Case study: a nanobody against a PemK/MazF family toxin from Thermoplasmata

The target is a type II toxin-antitoxin system PemK/MazF family toxin from Thermoplasmata; toxins of this family are typically ribonucleases. The chain studied may be one domain of the protein.

Target sequence: MIIENLQIWSADVWFEEGTQSKPRPVIVVDSVSYSILQLTSKTEREGYVIKDWEKAGLRKPSVIRTDRLVILRESDFKDYVGTLTERDVEGFLTYLRSNPPYH

The binder is a nanobody, a single antibody domain that recognises its target mainly through three loops, CDR1, CDR2 and CDR3. Residues are numbered sequentially along each chain.

Starting nanobody sequence: QVQLQESGGGLVQSGGSLRLSCAASRNIPSFLITGWYRQAPGNQRELVASILLADRIAYVDSVKGRFTISRDIAENTVYLQMNSLNPEDTAVYYCKGQLYEGGRVYDYWGKGTQVTVSS

Computed backbone of the complex, before any changes:
Amino acid sequence: MIIENLQIWSADVWFEEGTQSKPRPVIVVDSVSYSILQLTSKTEREGYVIKDWEKAGLRKPSVIRTDRLVILRESDFKDYVGTLTERDVEGFLTYLRSNPPYH
Amino acid sequence: QVQLQESGGGLVQSGGSLRLSCAASRNIPSFLITGWYRQAPGNQRELVASILLADRIAYVDSVKGRFTISRDIAENTVYLQMNSLNPEDTAVYYCKGQLYEGGRVYDYWGKGTQVTVSS
């Protein structure tokens, strides 16, 4: 199983505030460390709104949450979902740079 | 090309502190993710901490509460403050930076800095 940067995967993600139910879509931001950001279909959440979500293999309009970096284990990744289109990669990276972490 | 340079390693007594720095040779405020890794003799290189831009931070469990990663985006410098050091933290520490160029993601590694913790 090969996990590469900027791929979207279905993965198990655990938070202290939540109970894990089903694997959730994540985007890989560092494939060496398995650092990821979660996606959500709750489009009111702050983050990058994916424009070409269907082409990326997602079933619903989705937002990349940029508020929480998570490190996974390789075993937490379940299924490859897809990859962002080039314009969404560029949009996501622009969003990150334009929304600095402090303030 | 991008070069990363670690500094701040050395010999320290158990319970002591060190601050590692990682400077990039190129003024690139666009490093997406930067991380610290370590490798002890006979072990695989392991993640210590990751930072996305300047404030989205994740640590491995073994260093939580003792180590702090930070980034000065304007100076293209990433830091690792290591407190309450113990001999098990002895390793070569490597900085890794990740850059997006030409539609691809590139990883850049520093050469490493030795940290030795004596009991």
């Amino acid at each position: 199983m090969i996990i590469e940067n900027l791929q979207i995967w279905s993965a198990d993600v655990w938070f202290e505030e939540g109970t894990q139910s089903k694997p959730r879509p994540v985007i890989v931001v560092d494939s060496v460390s398995y650092s990821i950001l979660q996606l959500t279909s709750k489009t009111e959440r702050e983050g990058y709104v994916i424009k070409d979500w269907e082409k990326a293999g997602l079933r619903k309009p989705s937002v990349i949450r940029t508020d929480r970096l998570v490190i996974l284990r390789e075993s937490d990744f379940k299924d490859y979902v897809g990859t962002l289109t080039e314009r969404d990669v560029e949009g996501f990276l622009t969003y990150l740079r334009s929304n600095p972490p402090y303030h | 090309q991008v070069q990363l340079q670690e500094s701040g390693g050395g010999l320290v007594q158990s319970g002591g502190s060190l601050r590692l720095s990682c400077a990039a040779s190129r003024n690139i405020p666009s490093f997406l993710i930067t991380g610290w890794y370590r490798q002890a003799p006979g072990n695989q290189r392991e993640l210590v901490a990751s930072i996305l831009l300047a404030d989205r931070i994740a640590y491995v469990d073994s260093v939580k509460g003792r180590f702090t990663i930070s980034r000065d985006i304007a100076e293209n410098t990433v830091y690792l403050q290591m407190n309450s050091l113990n001999p098990e933290d002895t390793a070569v520490y490597y900085c890794k930076g990740q850059l997006y160029e030409g539609g691809r993601v590139y990883d850049y590694w520093g050469k490493g800095t030795q940290v030795t913790v004596s009991s």

The modelled site combined a greasy surface with a few polar anchors. On the target, Leu6, Val29 and Leu37 lay in strands, Leu93 and Leu96 in a helix, and Leu69, Ile71 and Pro101 in loops. Binder residues Leu32 and Ile33 (CDR1), Leu52 and Leu53 (CDR2), and Tyr100 and Val105 (CDR3) covered much of this surface. Binder Lys96 formed a salt bridge with target Asp30, while binder Arg56 hydrogen-bonded to the backbone of target Thr66. The structures and the verdicts below were all computed from predicted complexes judged at their interface; none was measured in a laboratory.

Each mutant was built on the running best, the most favorable design found up to that point.

1. The first mutant joined Leu32Glu in CDR1 + Asp55Glu in CDR2. The pair was predicted to be deleterious, and the starting design remained the running best. Leu32 had packed against target Leu93; Glu32 instead formed a salt bridge with target Arg97. Glu55 kept the contact with target Pro101 and added a hydrogen bond to the backbone of Tyr102. A likely reason is that a charged group suited the greasy neighborhood of Leu93 poorly, even with a new ionic partner, though the pair does not isolate either substitution.

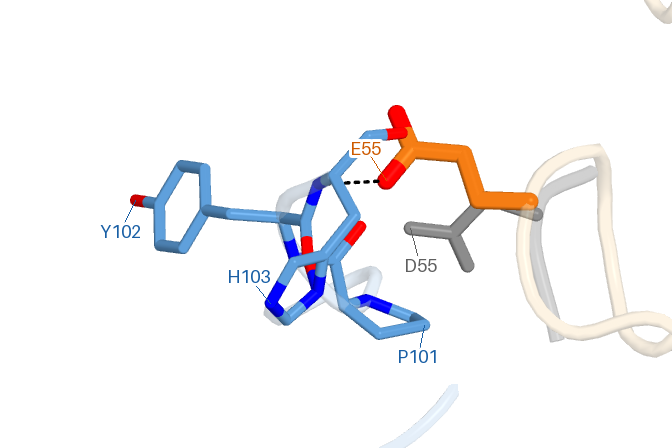
Asp55Glu near target residues Pro101, Tyr102 and His103, with the old side chain in gray, the new one in orange and the target in blue. Dashes in these pictures mark polar contacts in a single prediction; a bond that most other predictions lack is treated as absent in the text.

2. Next came Asp55Asn in CDR2 + Tyr100Leu in CDR3. Together they were predicted to be strongly deleterious, and neither was kept. Before the change, Asp55 touched target Pro101, and Tyr100 packed against Leu6, Val89 and Leu93. The mutant complex could not be placed reliably, so its new contacts cannot be read. Leucine is greasy but lacks tyrosine's aromatic ring and hydroxyl, which may have mattered here; the share owed to Asn55 is unknown.

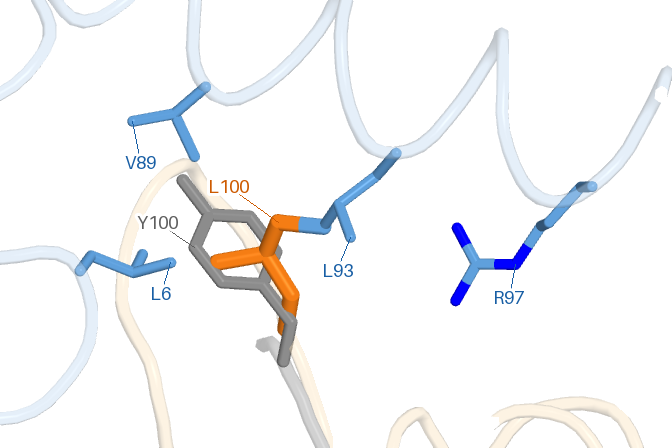
Tyr100Leu beside target residues Leu6, Val89, Leu93 and Arg97.

3. Ser30Asp in CDR1 + Asp55Gly in CDR2 formed the third mutant. It was predicted to be neutral, and the running best did not change. Residue 30 made only marginal contact with target Arg97, as serine or as aspartate. Gly55 gave up the contact with Pro101, while neighboring Ala54 gained one with Leu96. Ile33 and Leu52 both lost their contact with target Leu69, and Arg56 moved its hydrogen bond from the backbone of Thr66 to that of Asp67. The small gains and losses plausibly offset one another.

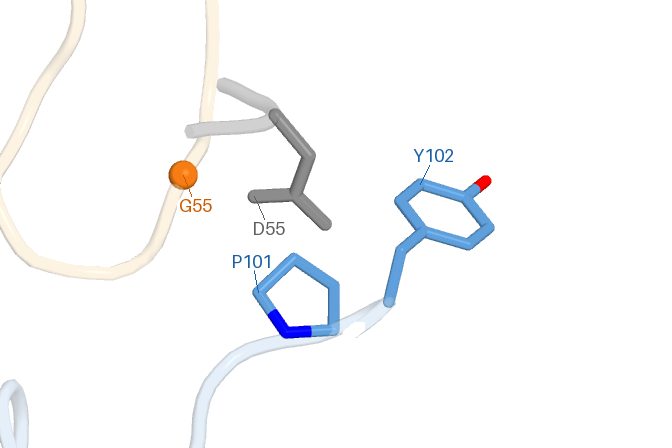
Asp55Gly near target residues Pro101 and Tyr102.

4. The fourth mutant carried Asp55Ser in CDR2 + Lys96Asp in CDR3. This combination was predicted to be strongly deleterious and was dropped. Lys96 had formed a salt bridge with target Asp30 and packed against Val32. No dependable arrangement was predicted for the mutant, but the chemistry suggests a cause: Asp96 would set a negative charge near the negative Asp30, turning attraction into repulsion. Ser55 was not tested separately.

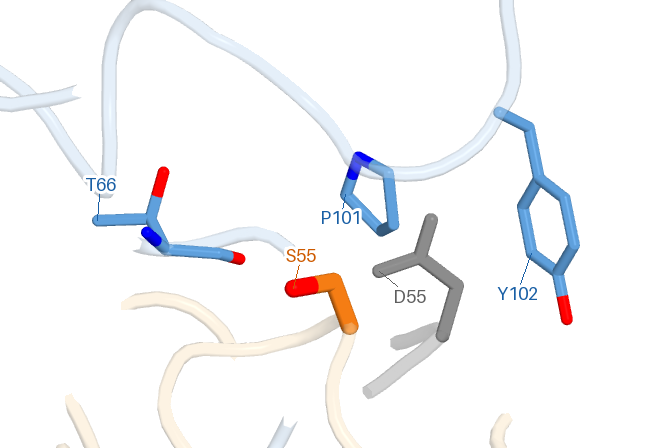
Asp55Ser, laid onto the earlier design's pose, near target residues Thr66, Pro101 and Tyr102.

5. Ser30Gln in CDR1 + Ala58Met in CDR2 followed. The two were predicted to be neutral, so the running best stood. Gln30 still only grazed target Arg97. Met58 kept Ala58's contacts with Leu69 and Ile71 and reached Val70 as well, but Ile33 lost Leu69 and Leu52 lost Leu37. The longer nonpolar side chain was apparently tolerated, its extra contact perhaps balanced by losses nearby.

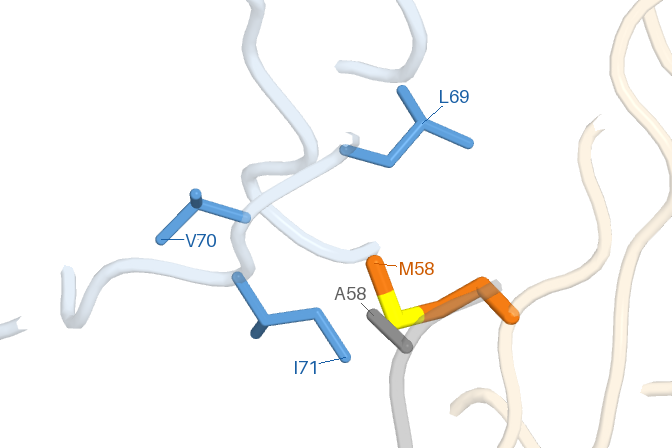
Ala58Met beside target residues Leu69, Val70 and Ile71.

6. In the sixth mutant, both changes lay in CDR2: Leu52Tyr + Arg56His. The result was predicted to be deleterious, and the design was not adopted. Leu52 had packed on target Leu37, Leu69 and Leu96; Tyr52 gained Val29 but lost Leu96. His56 lost the hydrogen bond to the Thr66 backbone and merely brushed Asp67. Ala58 also lost its contacts with Leu69 and Ile71. Placing a polar hydroxyl among leucines may have cost something, but His56 could equally have contributed.

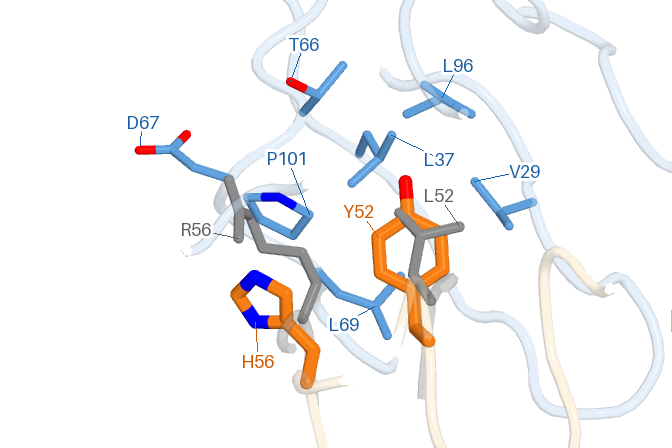
Leu52Tyr and Arg56His among target residues including Val29, Leu37, Thr66, Asp67, Leu69 and Leu96.

7. Two adjacent CDR2 residues changed in Ala54Leu + Asp55Val. The mutant was predicted to be strongly deleterious, leaving the running best in place. Ala54 had rested against target Pro101, whereas the larger Leu54 found no stable partner. Val55 held Pro101 and added Pro100, yet Ile33 lost Leu69. One reading is that position 54 had little room for a bulky side chain, although the pair leaves this unproven.

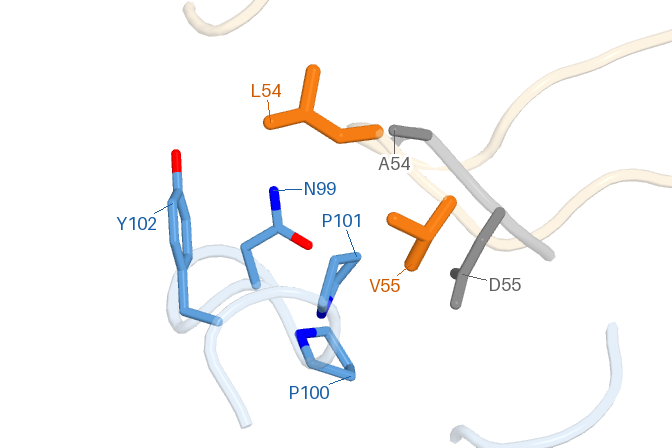
Ala54Leu and Asp55Val near target residues Asn99, Pro100, Pro101 and Tyr102.

8. Arg56Lys + Ile57Tyr, again neighbors in CDR2, made up the eighth mutant. The pair was predicted to be deleterious and went no further. Lys56 kept the positive charge and packed on target Thr66 and Asp67, but Arg56's hydrogen bond to the Thr66 backbone was gone. Residue 57 scarcely met Leu69 before or after, and Ile33 lost its contact with that leucine. These modest shifts do not clearly explain the result.

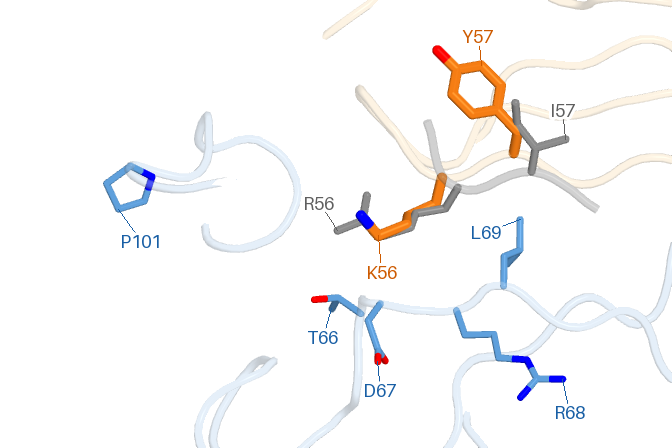
Arg56Lys and Ile57Tyr near target residues Thr66, Asp67, Arg68, Leu69 and Pro101.

9. Ile33Lys, in CDR1, was tested alone. It was predicted to be strongly deleterious, and Ile33 was retained. This isoleucine had packed against target Val29, Asp30 and Leu69. The mutant gave no trustworthy complex from which to read contacts. Although Asp30 might seem to invite a lysine, the likely problem is the cost of burying a charge beside Val29 and Leu69.

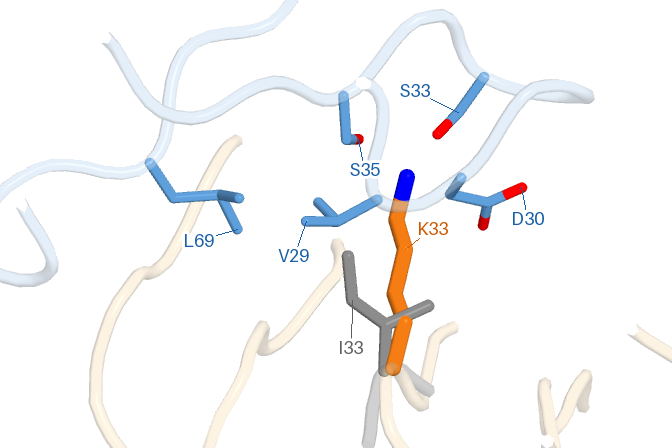
Ile33Lys, laid onto the earlier design's pose, near target residues Val29, Asp30, Ser33, Ser35 and Leu69.

10. The tenth mutant paired Leu52Phe with Leu53His, both in CDR2. It was predicted to be deleterious, and the running best stayed put. Phe52 preserved the contacts with target Leu37, Leu69 and Leu96 and added Val29. His53 still packed on Leu96 and Arg97 and gained a hydrogen bond to the Leu96 backbone. Elsewhere, Ile33 and Ala58 each lost Leu69. A polar histidine in place of a greasy leucine may have been unfavorable, but the direct contacts alone would not have foretold this outcome.

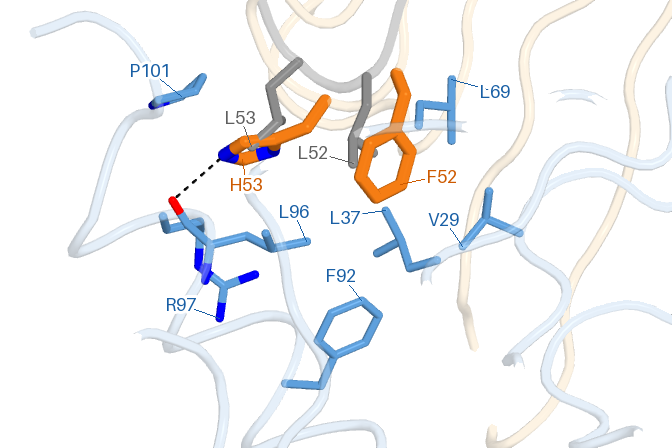
Leu52Phe and Leu53His among target residues including Val29, Leu37, Leu69, Phe92, Leu96 and Arg97.

11. Ser30Thr in CDR1 + Val105Ile in CDR3 came next. The pair was predicted to be deleterious and was set aside. Thr30 lost the faint contact with target Arg97, while Ile105 still packed on Asn5 and Leu6, as Val105 had. The visible losses were elsewhere: Ile33 from Leu69, Gln98's hydrogen bond to Asn5, and Tyr100 from Leu6. Perhaps the larger Ile105 disturbed its CDR3 neighbors, though the pair does not settle the matter.

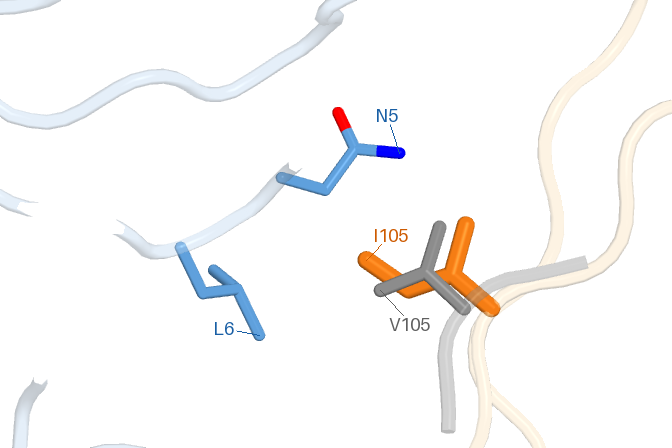
Val105Ile beside target residues Asn5 and Leu6.

12. Ala54Ser + Arg56Val altered CDR2 once more. This mutant was predicted to be beneficial; both substitutions were carried forward in a new running best. Ser54 exchanged Ala54's contact with target Pro101 for one with Leu96. Val56 gave up the hydrogen bond to the Thr66 backbone and packed instead on Asp67, Arg68 and Leu69. Leu52 lost Leu69. A nonpolar side chain beside Leu69 is a plausible source of the gain, but Ser54 may share the credit.

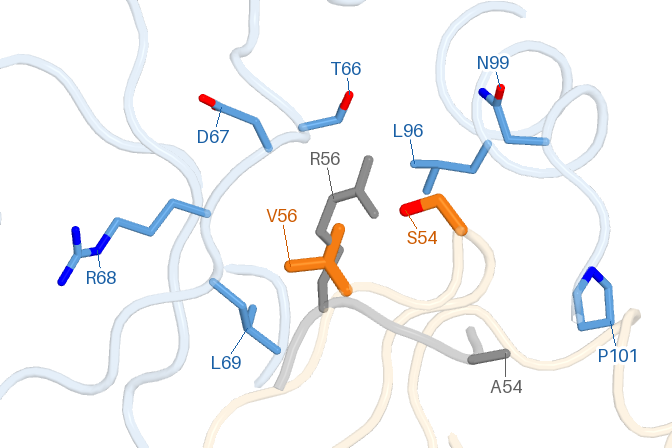
Ala54Ser and Arg56Val among target residues including Thr66, Asp67, Arg68, Leu69, Leu96 and Pro101.

13. Val105Phe, in CDR3, was a single substitution on the new running best. It was predicted to be neutral and was not carried forward. Phe105 packed on the same target residues as Val105, Asn5 and Leu6, while Tyr100 lost its contact with Leu6. The aromatic ring was evidently tolerated, with no predicted advantage over the smaller valine.

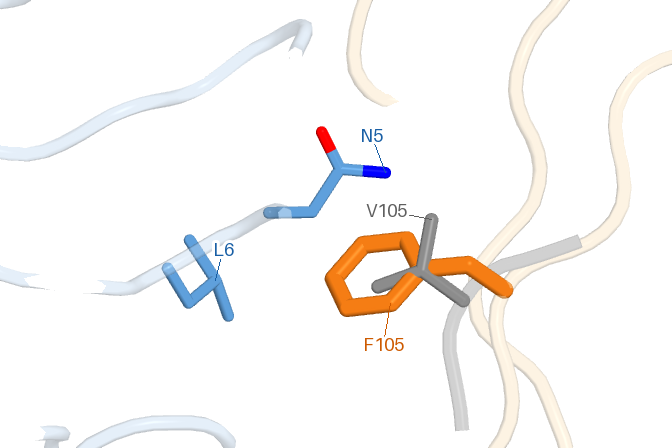
Val105Phe beside target residues Asn5 and Leu6.

14. Asp55Gly returned, this time alone, in CDR2. It was predicted to be beneficial and joined the running best. Asp55 had packed on target Pro101 and Tyr102; Gly55 only skimmed Pro101. Contacts were therefore lost, not gained, and do not explain the improvement. One possibility is that aspartate, with no charged partner here, was poorly suited to the spot. The earlier neutral result came with Ser30Asp and a different CDR2, so the two tests are not directly comparable.

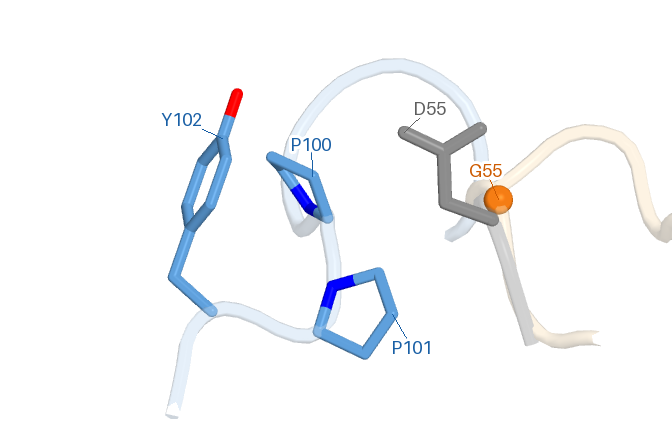
Asp55Gly near target residues Pro100, Pro101 and Tyr102.

15. Ser54Val in CDR2 + Asp107Ile in CDR3 made the fifteenth mutant. It was predicted to be deleterious, and the running best was kept. Val54 still packed on target Leu96, as Ser54 had. Ile107 made only slight contact with Asn5 and Val32. Meanwhile Leu52 lost Leu96 and Val56 lost Pro101. Added bulk at position 54 may have unsettled these CDR2 neighbors, but Ile107 cannot be excluded as the cause.

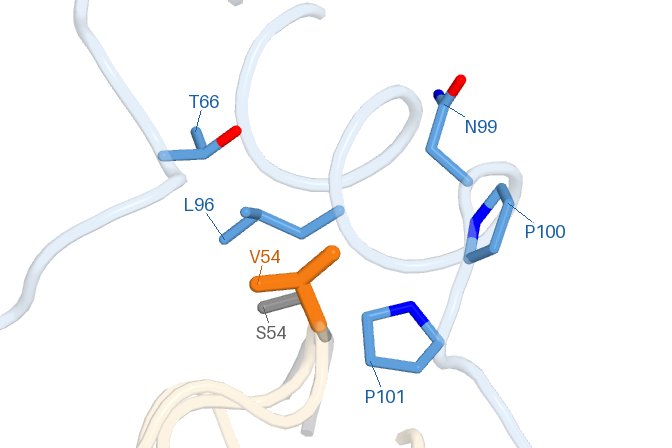
Ser54Val near target residues Thr66, Leu96, Asn99, Pro100 and Pro101.

16. Val56Trp in CDR2 + Lys96Asn in CDR3 were then combined. The mutant was predicted to be strongly deleterious and was rejected. Trp56 kept Val56's contacts with target Arg68, Leu69 and Pro101 and added Asp67. Asn96, however, replaced the salt bridge to Asp30 with a passing touch. Leu32 also lost Leu93, and Gln98 its hydrogen bond to the Val29 backbone. Losing the charge pairing probably hurt, since asparagine is neutral, though Trp56 was not cleared of blame.

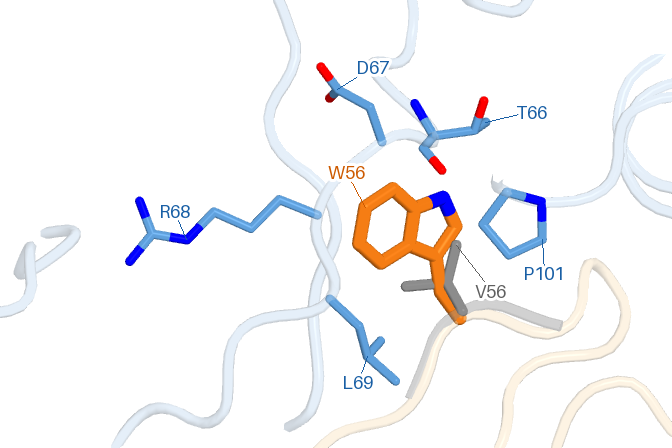
Val56Trp among target residues Thr66, Asp67, Arg68, Leu69 and Pro101.

17. Pro29Leu in CDR1 + Gln98Val in CDR3 formed the seventeenth mutant. The pair was predicted to be beneficial, and both substitutions entered the running best. Pro29 had no stable contact; Leu29 made a hydrogen bond to target Arg97 through its own backbone. Val98 gave up Gln98's hydrogen bonds to Asn5 and the Val29 backbone and packed on Asp30. Nearby, Leu32 gained Phe92, Ile33 gained Val29, and Tyr37 gained a hydrogen bond to Ser33. Better packing around a less polar residue 98 may have outweighed the lost bonds, but the pair was not separated.

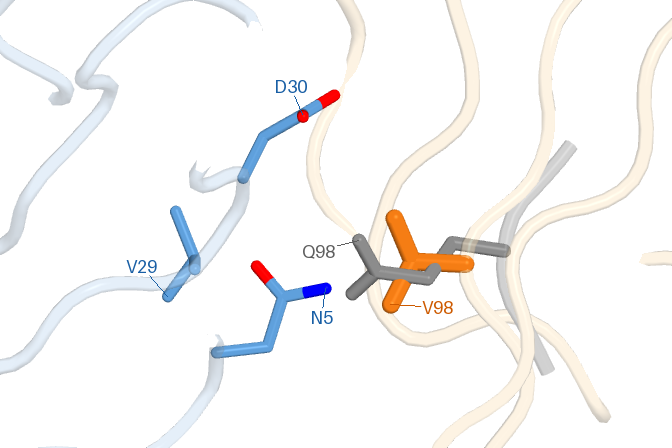
Gln98Val near target residues Asn5, Val29 and Asp30.

That last mutant was the overall best design. It carried Pro29Leu, Ala54Ser, Asp55Gly, Arg56Val and Gln98Val, and was predicted to be far better than the start.

Final nanobody sequence: QVQLQESGGGLVQSGGSLRLSCAASRNILSFLITGWYRQAPGNQRELVASILLSGVIAYVDSVKGRFTISRDIAENTVYLQMNSLNPEDTAVYYCKGVLYEGGRVYDYWGKGTQVTVSS

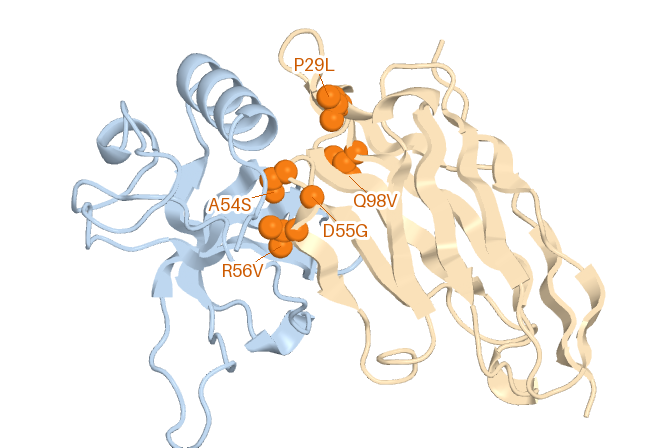
The whole final complex, with the target in pale blue, the binder in pale orange and the side chains that differ from the start as orange spheres.

What this target wants from a binder, as far as the predictions show, is a greasy surface with a well-placed positive charge. They favor nonpolar side chains at binder positions 32, 33, 52 and 53, facing target Val29, Leu69, Leu93 and Leu96. The evidence is clearest at 33, where lysine failed alone; the other three were tested only in pairs. Tyrosine is the safer choice at 100, and valine at 105, where phenylalanine was tolerated. Lysine at 96 deserves protection for its salt bridge with target Asp30, since both pairs that removed it fared very badly.

In CDR2, the predictions favor a small residue at 54, glycine at 55 and valine at 56, although the gain at 56 came jointly with Ser54. Valine at 98 is promising but was tested only alongside Leu29. What to avoid is a charge buried among the target's leucines, a negative charge facing Asp30, and probably extra bulk at 54. Counting contacts is not enough: Asp55Gly lost some and improved the prediction, while several mutants gained some and fell behind.